The starting design was a 124-residue nanobody that sat against a largely helical surface of a phycobilisome protein from Alicyclobacillus.

Target sequence: MDAAEMEWARSVVESMYADHPELYDRYGERGREKCLEDNLHHVRHLRTCYELQDARFFVDYARWLDGILRAHGMETEHLLDNFRRMLDTVASVSSLSAAERTWYTSCLHQACEMLRVRQEG

Starting nanobody: QVQLVESGGGLVQAGGSLRLSCAASRYLEYELFSAWFRRAPGKEREFVAAIFTDYRRTYYADSVKGRFTISRDHAKNTVSLQMNSLRPEDTAVYYCAIFALVKEDDKLKFLNYWGQGTRVTVSA

In silico complex, binder last:
């Protein structure tokens, strides 16, 4: 994992906690560390999506994760919010080429659309 | 807590075939996919193939499409890689991997499990 991708994941977590400061009060530093670890897994799967040139890899990952999180009482909105923050910030990731940014954006956009549909159904 | 054991590597001439197998020591509660990666001398590890829990969804690196086939045997808890039309550039150590979520103390945790690798050498 390169430094810019690590910083990207940190910035996403920072924005989540800025909007939801109660998360730190409830789960502490360990919760923040887990949230960072989760976002690093999202980034790794975006990298794989780019290498495969197939956005369906990331959409399948998102569907699988959403299904498990819902089975454990978490709403789809939580994962959707996370991916929206990644989508809002991917253009700022300095280590990504133009092609990588395009693919990451496409993967995140498609995953968000899939999740939005699952919220309605 | 899951052990992955690869087998089936060896020396083969170009154009030949090998079948790699990976046995997992137990089932994982929430497996996303099983995969094969490889590392050639002097290069970074690269993705080869994956098969998702829905066994109808497989993914291949462009360099192996049409030549390699990933499959899963649920009863034996194994994942296999059939490698046909082998080329010298397929020479690498091949690693089995499983990506999963594991429930620990009522929390979900991402875990990656890796085998030790099996060596494949393709001679001209």
């Amino acid at each position: 994992m390169d430094a810019a991708e690590m910083e990207w994941a940190r910035s996403v977590v920072e924005s989540m906690y800025a909007d939801h400061p109660e998360l730190y009060d409830r789960y502490g530093e360990r919760g923040r560390e887990k949230c960072l670890e989760d976002n690093l897994h999202h980034v790794r799967h975006l990298r794989t999506c780019y290498e495969l040139q197939d956005a369906r890899f990331f959409v399948d990952y998102a569907r699988w994760l959403d299904g498990i999180l819902r089975a454990h009482g978490m709403e789809t909105e939580h994962l959707l919010d996370n991916f929206r923050r990644m989508l809002d910030t991917v253009a700022s990731v300095s280590s990504l080429s133009a092609a990588e940014r395009t693919w990451y954006t496409s993967c995140l956009h498609q995953a968000c659309e899939m999740l939005r549909v699952r919220q309605e159904g | 807590q899951v052990q992955l054991v690869e087998s089936g590597g060896g020396l083969v001439q170009a154009g030949g075939s090998l079948r790699l197998s990976c046995a997992a020591s137990r089932y994982l509660e929430y497996e996303l996919f099983s995969a094969w990666f490889r590392r050639a001398p002097g290069k970074e590890r690269e993705f080869v193939a994956a098969i998702f829990t829905d066994y109808r969804r497989t993914y291949y690196a462009d360099s192996v499409k049409g030549r390699f086939t990933i499959s899963r045997d649920h009863a034996k808890n194994t994942v296999s890689l059939q490698m046909n039309s082998l080329r010298p550039e397929d020479t690498a150590v091949y690693y089995c991997a499983i990506f999963a979520l594991v429930k620990e103390d009522d929390k979900l945790k991402f875990l990656n499990y890796w085998g030790q690798g099996t060596r494949v050498t393709v001679s001209a």

Residues are numbered sequentially along each chain, not by an antibody scheme. All structures and changes in binding were computed, not measured.

The binder's CDR1 and CDR3 loops converged on a hydrophobic patch formed by target Tyr61, Trp64, Leu65 and Ile68, with CDR3 also reaching target His41 and His45. CDR2 covered target Phe57 and made polar contacts with target Asp60. Each mutant was built on the best design so far, called the template.

## Mutant 1: Leu32Gly

Leu32Gly in CDR1 was predicted to make the nanobody bind far worse. The leucine had rested against target Tyr61 and Trp64, and with glycine the binder could not be placed reliably. Losing the side chain probably removed a hydrophobic anchor and loosened the loop.

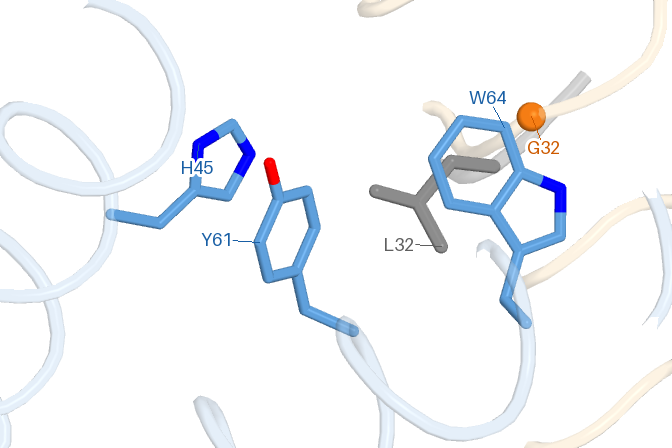
Leu32Gly, with the old side chain in gray, the new residue in orange and target His45, Tyr61 and Trp64 in blue. Each close-up shows one of several predicted models, with close polar atoms joined by dashes; some don't hold up in repeat predictions, and the text doesn't count them.

## Mutant 2: Tyr55Asn

With Tyr55Asn in CDR2, the modelled complex seemed more tightly bound. The tyrosine had made no consistent contact, whereas asparagine formed a hydrogen bond to target Asp60. A short amide apparently suited this carboxylate better than a long ring did. The mutant became the template.

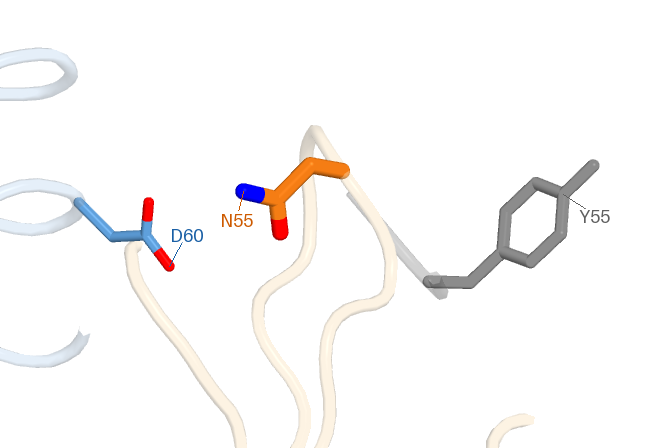
Tyr55Asn beside target Asp60, with the old binder superimposed on the new pose.

## Mutant 3: Phe110Leu

When Phe110Leu in CDR3 was modelled, the complex was destabilized. The ring had touched target Asp38, His41, Tyr61, Trp64 and Leu65. Leucine reached only His41, adding a backbone hydrogen bond there, and binder Leu108 lost its backbone bond to target Lys34. In this template, leucine seemed to leave the site underfilled, and it was not kept.

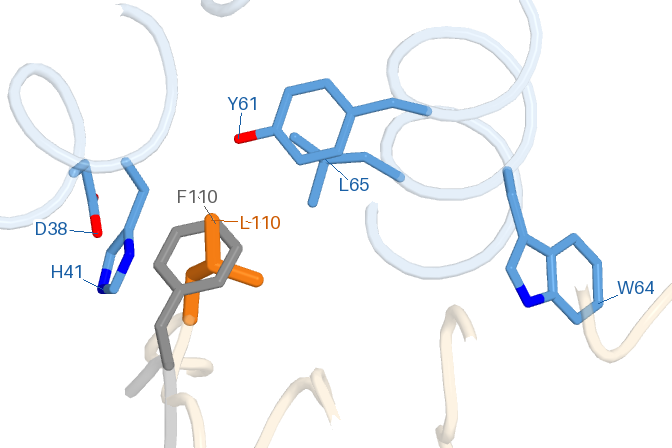
Phe110Leu among target Asp38, His41, Tyr61, Trp64 and Leu65.

## Mutant 4: Tyr30Val

The model estimated that Tyr30Val in CDR1 diminished binding. Tyrosine had lain against target Ile68 and His72, but valine kept only Ile68, probably because it was too short to span both.

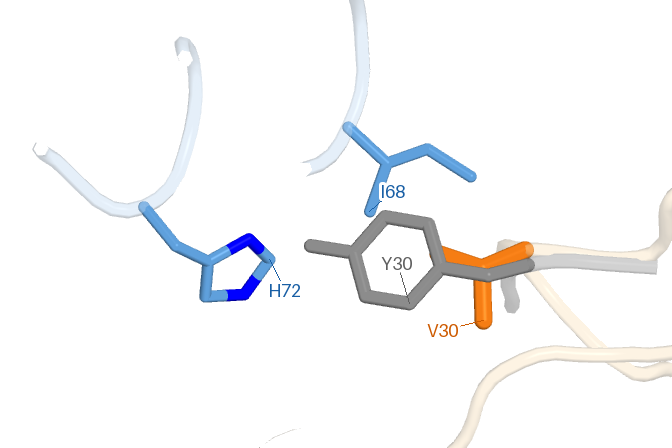
Tyr30Val with target Ile68 and His72.

## Mutant 5: Tyr30Asp and Lys109Tyr

Predicted binding after Tyr30Asp and Lys109Tyr was weaker. Like valine, the aspartate kept target Ile68 and lost His72. In CDR3, Lys109 had only grazed target Lys34, and tyrosine merely brushed target Arg30 and Lys34. The lost histidine contact was a plausible cause, although the two mutations were not separated here.

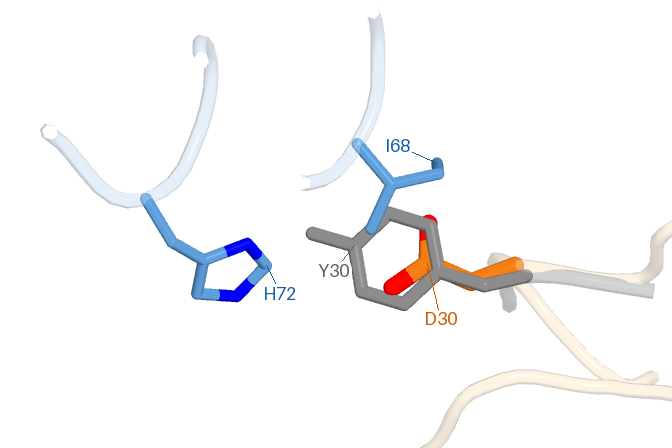
Tyr30Asp with target Ile68 and His72.

## Mutant 6: Leu108Asp

Once the binder acquired Leu108Asp in CDR3, the complex was expected to be far less stable. Leucine had leaned on target Ile68 and His72 and made a backbone hydrogen bond to target Lys34. With aspartate, no dependable binding arrangement emerged, suggesting that a carboxylate was costly beside this largely nonpolar surface.

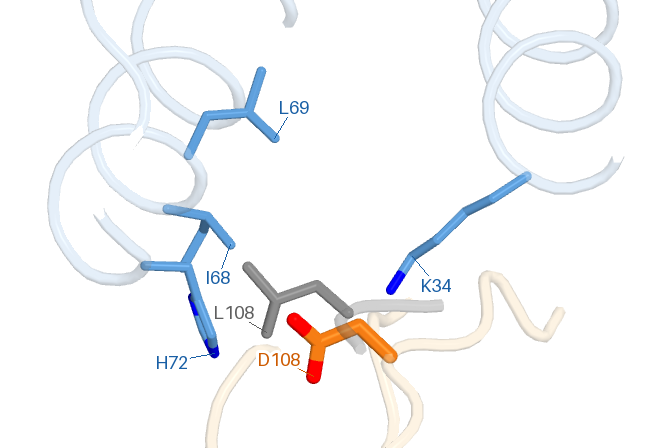
Leu108Asp with target Lys34, Ile68, Leu69 and His72.

## Mutant 7: Phe33Tyr and Lys107Ile

Together, Phe33Tyr in CDR1 and Lys107Ile in CDR3 were predicted to make the nanobody bind far better. Tyr33 preserved the contact with target Phe57 and added both packing and a hydrogen bond with target His45. Ile107 lay against target Lys34, as the lysine had, but without a like charge. Elsewhere, binder Asp54 gained a salt bridge to target Arg63. Either the new hydroxyl or the removed charge could have helped, and both mutations entered the template.

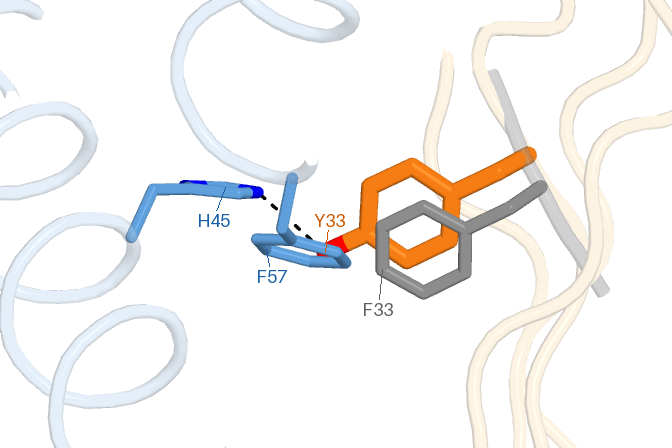
Phe33Tyr with target His45 and Phe57.

## Mutant 8: Leu101Asp

With Leu101Asp in CDR3, the modelled complex seemed more loosely bound. Aspartate retained target Ile68 and even reached Trp64, but burying a charge against these nonpolar groups was probably unfavorable. The binder also lost the hydrogen bond from its Tyr30 to target His72 and the salt bridge to target Arg63.

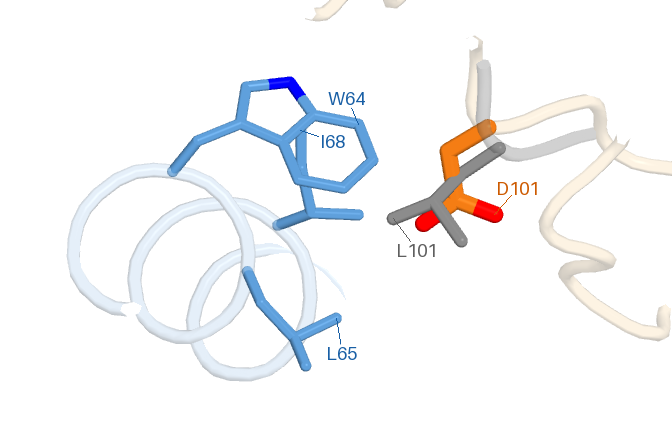
Leu101Asp with target Trp64, Leu65 and Ile68.

## Mutant 9: Phe110Leu

When Phe110Leu was modelled on the template carrying Tyr33 and Ile107, the complex was stabilized. This time leucine kept target Asp38, His41 and Leu65, exchanged Tyr61 for Trp64, and made the backbone hydrogen bond to His41. Binder Phe99 also gained contact with target His41 and His45. The intervening mutations had apparently allowed leucine to seat more fully than in mutant 3, and it was carried forward.

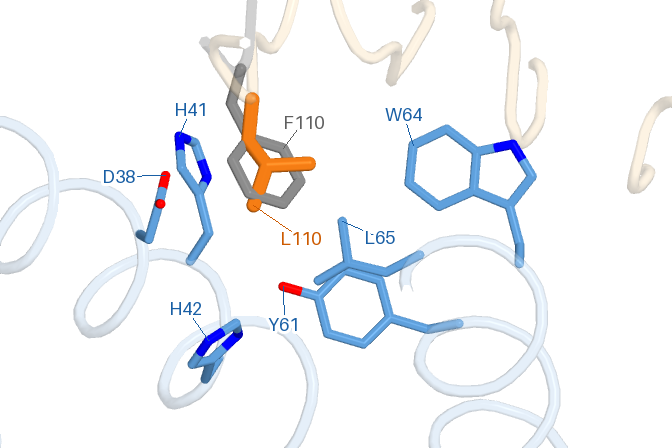
Phe110Leu among target Asp38, His41, His42, Tyr61, Trp64 and Leu65.

## Mutant 10: Leu101Trp

The model estimated that Leu101Trp greatly diminished binding. In this template, leucine touched target Trp64, Leu65 and Ile68. Tryptophan met only Ile68, and binder Phe99 lost target Tyr61 and Trp64. The indole was probably too bulky to fit without disturbing nearby packing.

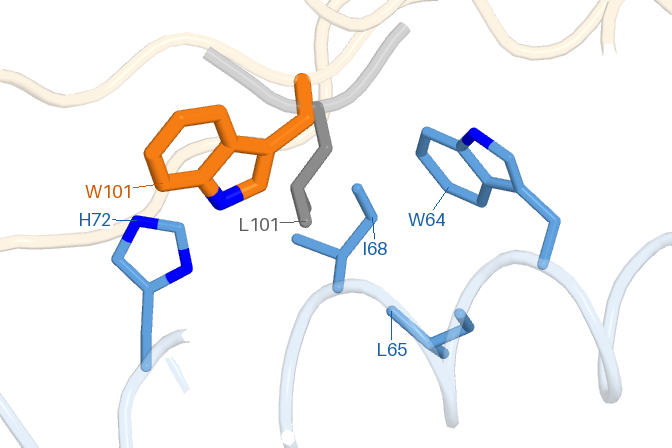
Leu101Trp with target Trp64, Leu65, Ile68 and His72.

## Mutant 11: Tyr30Asp

Predicted binding after Tyr30Asp alone was about the same. Aspartate gave up the ring's packing against target His72 but kept a hydrogen bond to it, along with the contact to target Ile68. The ring therefore seemed dispensable while the histidine remained engaged. The template kept its tyrosine.

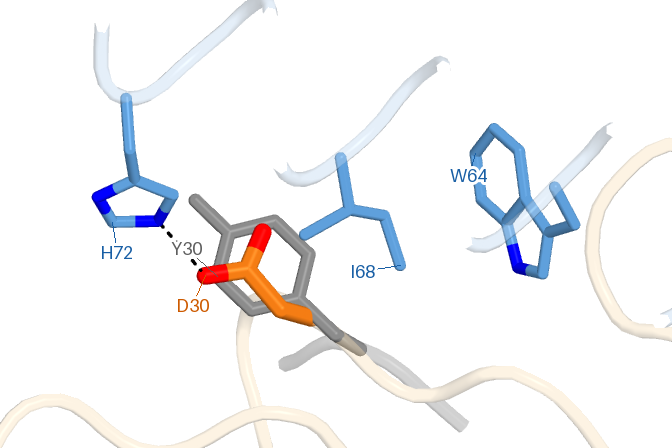
Tyr30Asp with target Trp64, Ile68 and His72.

## Mutant 12: Glu31Ile

With the binder carrying Glu31Ile in CDR1, the complex was expected to be less stable. Glutamate had only skimmed target Trp64, whereas isoleucine made a backbone hydrogen bond to it, so the local contacts did not explain the result. Losses elsewhere may have mattered, including binder Phe99 against target Trp64 and the salt bridge from binder Lys109 to target Glu37.

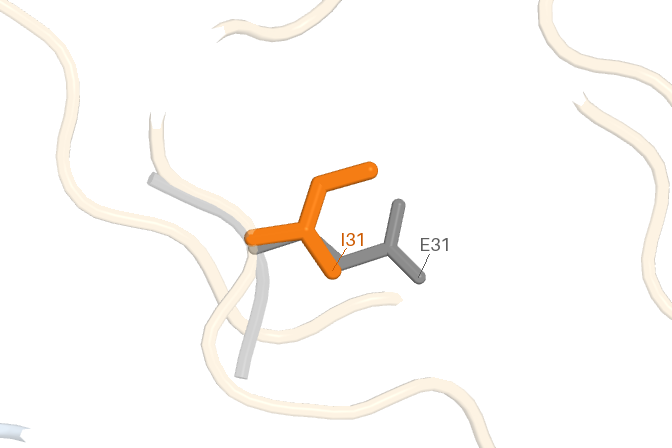
Glu31Ile, with no target residue near enough to be drawn.

## Mutant 13: Tyr30Gly

Tyr30Gly was predicted to make the nanobody bind worse. Glycine lost target His72 altogether and scarcely reached Ile68. As with valine, the likely cost was a failure to bridge these two target residues.

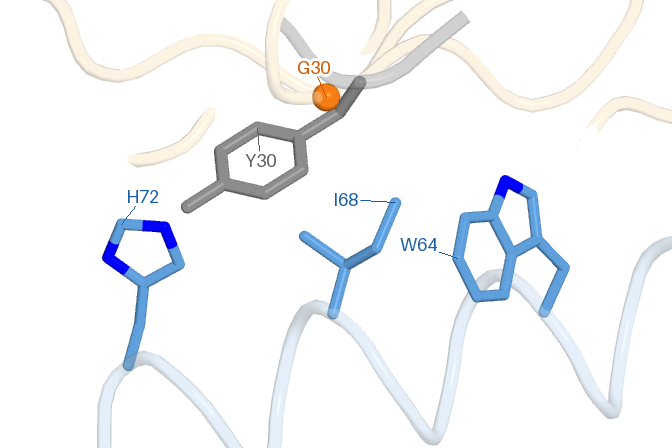
Tyr30Gly with target Trp64, Ile68 and His72.

## Mutant 14: Tyr30Asp and Lys109Tyr

With Tyr30Asp and Lys109Tyr on the current template, the modelled complex seemed more tightly bound. In contrast to mutant 5, Asp30 hydrogen-bonded to target His72, and Tyr109 settled against target Lys34, replacing the lysine's salt bridge to target Glu37. Because Tyr30Asp alone had been roughly neutral on this template, the gain pointed to Tyr109, at least in this pairing. Its ring may have suited the long aliphatic stem of the target lysine. Both mutations joined the template.

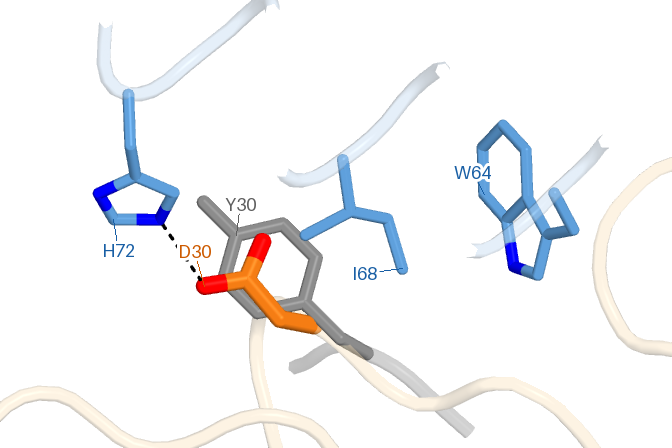
Tyr30Asp with target Trp64, Ile68 and His72.

## Mutant 15: Asp54Val

When Asp54Val in CDR2 was modelled, the stability of the complex was essentially unaffected. Valine stayed against target Trp64 but gave up the salt bridge to target Arg63. New contacts from binder Phe52 and Asn55 to that tryptophan may have compensated. The template retained aspartate.

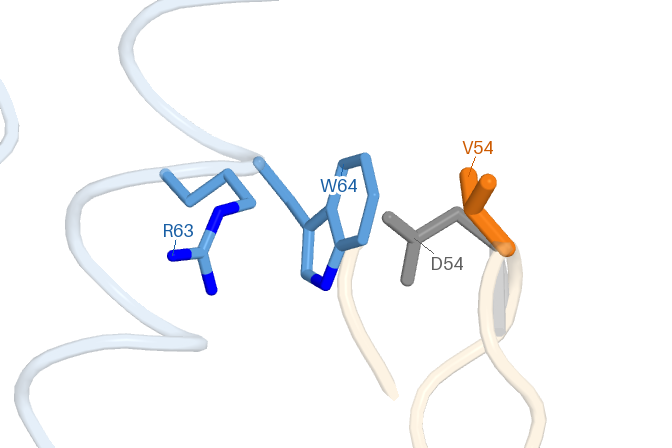
Asp54Val with target Arg63 and Trp64.

## Mutant 16: Phe99Ser and Tyr109Val

The model estimated that Phe99Ser with Tyr109Val, both in CDR3, sharply diminished binding. Phe99 had spanned target His41, His45 and Tyr61, whereas serine hardly reached His45. Valine still contacted target Lys34. The missing Phe99 ring was the more obvious defect, but either mutation could have contributed.

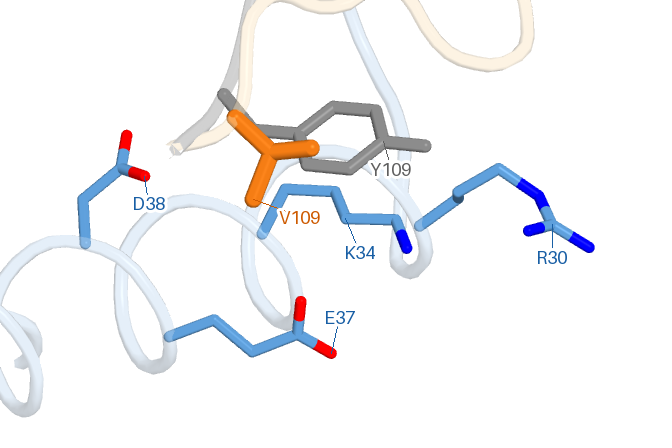
Tyr109Val with target Arg30, Lys34, Glu37 and Asp38.

## Mutant 17: Phe99Ser and Leu108Arg

Computed binding after Phe99Ser and Leu108Arg was weaker. Serine made no lasting contact. Leu108 had touched target His72 and Met74; arginine lost the methionine but kept the histidine and hydrogen-bonded to it. The decline of both serine mutants suggested that the Phe99 ring mattered, although Phe99Ser was never tested alone.

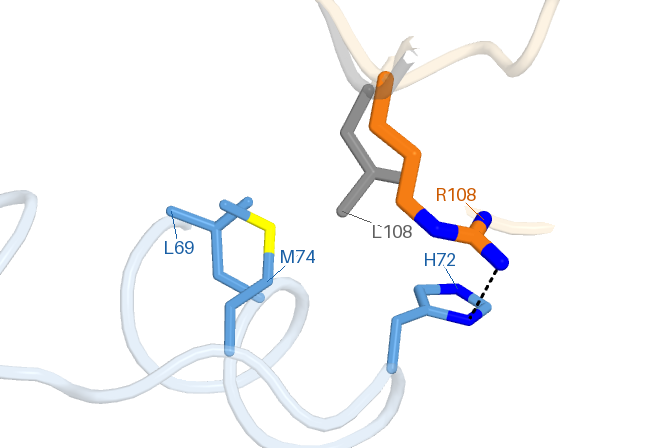
Leu108Arg with target Leu69, His72 and Met74.

## The final design

The best design was mutant 14, which carried Tyr30Asp, Phe33Tyr, Tyr55Asn, Lys107Ile, Lys109Tyr and Phe110Leu. Its interface was modelled with confidence, and it was predicted to bind far better than the starting nanobody.

Final sequence: QVQLVESGGGLVQAGGSLRLSCAASRYLEDELYSAWFRRAPGKEREFVAAIFTDNRRTYYADSVKGRFTISRDHAKNTVSLQMNSLRPEDTAVYYCAIFALVKEDDILYLLNYWGQGTRVTVSA

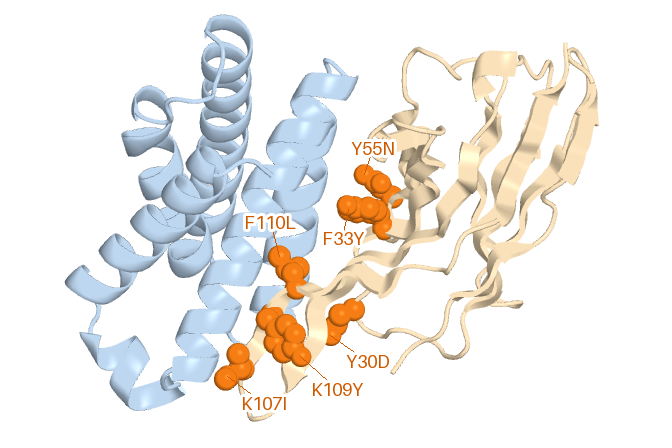
The final complex, with the target in pale blue, the binder in pale orange and the side chains that differ from the start as orange spheres.

The predictions favored a binder that covered target Tyr61, Trp64, Leu65, Ile68 and their neighbors with well-fitted hydrophobic side chains: leucines at binder positions 32, 101 and 108, and probably phenylalanine at 99. Leucine at binder position 110 was favored only once Tyr33 and Ile107 were present.

Around this core, they favored hydrogen-bonding side chains at binder positions 30 and 33, facing target His72 and His45, and uncharged packing groups at 107 and 109 beside target Lys34. Target Asp60 was served by binder Arg57 and Tyr59. Asparagine was preferred at binder position 55, although its bond to Asp60 was not among the final contacts.

The changes to avoid, by these predictions, were glycine at binder positions 30 or 32, valine at 30, isoleucine at 31, aspartate at 101 or 108, tryptophan at 101, and probably serine at 99.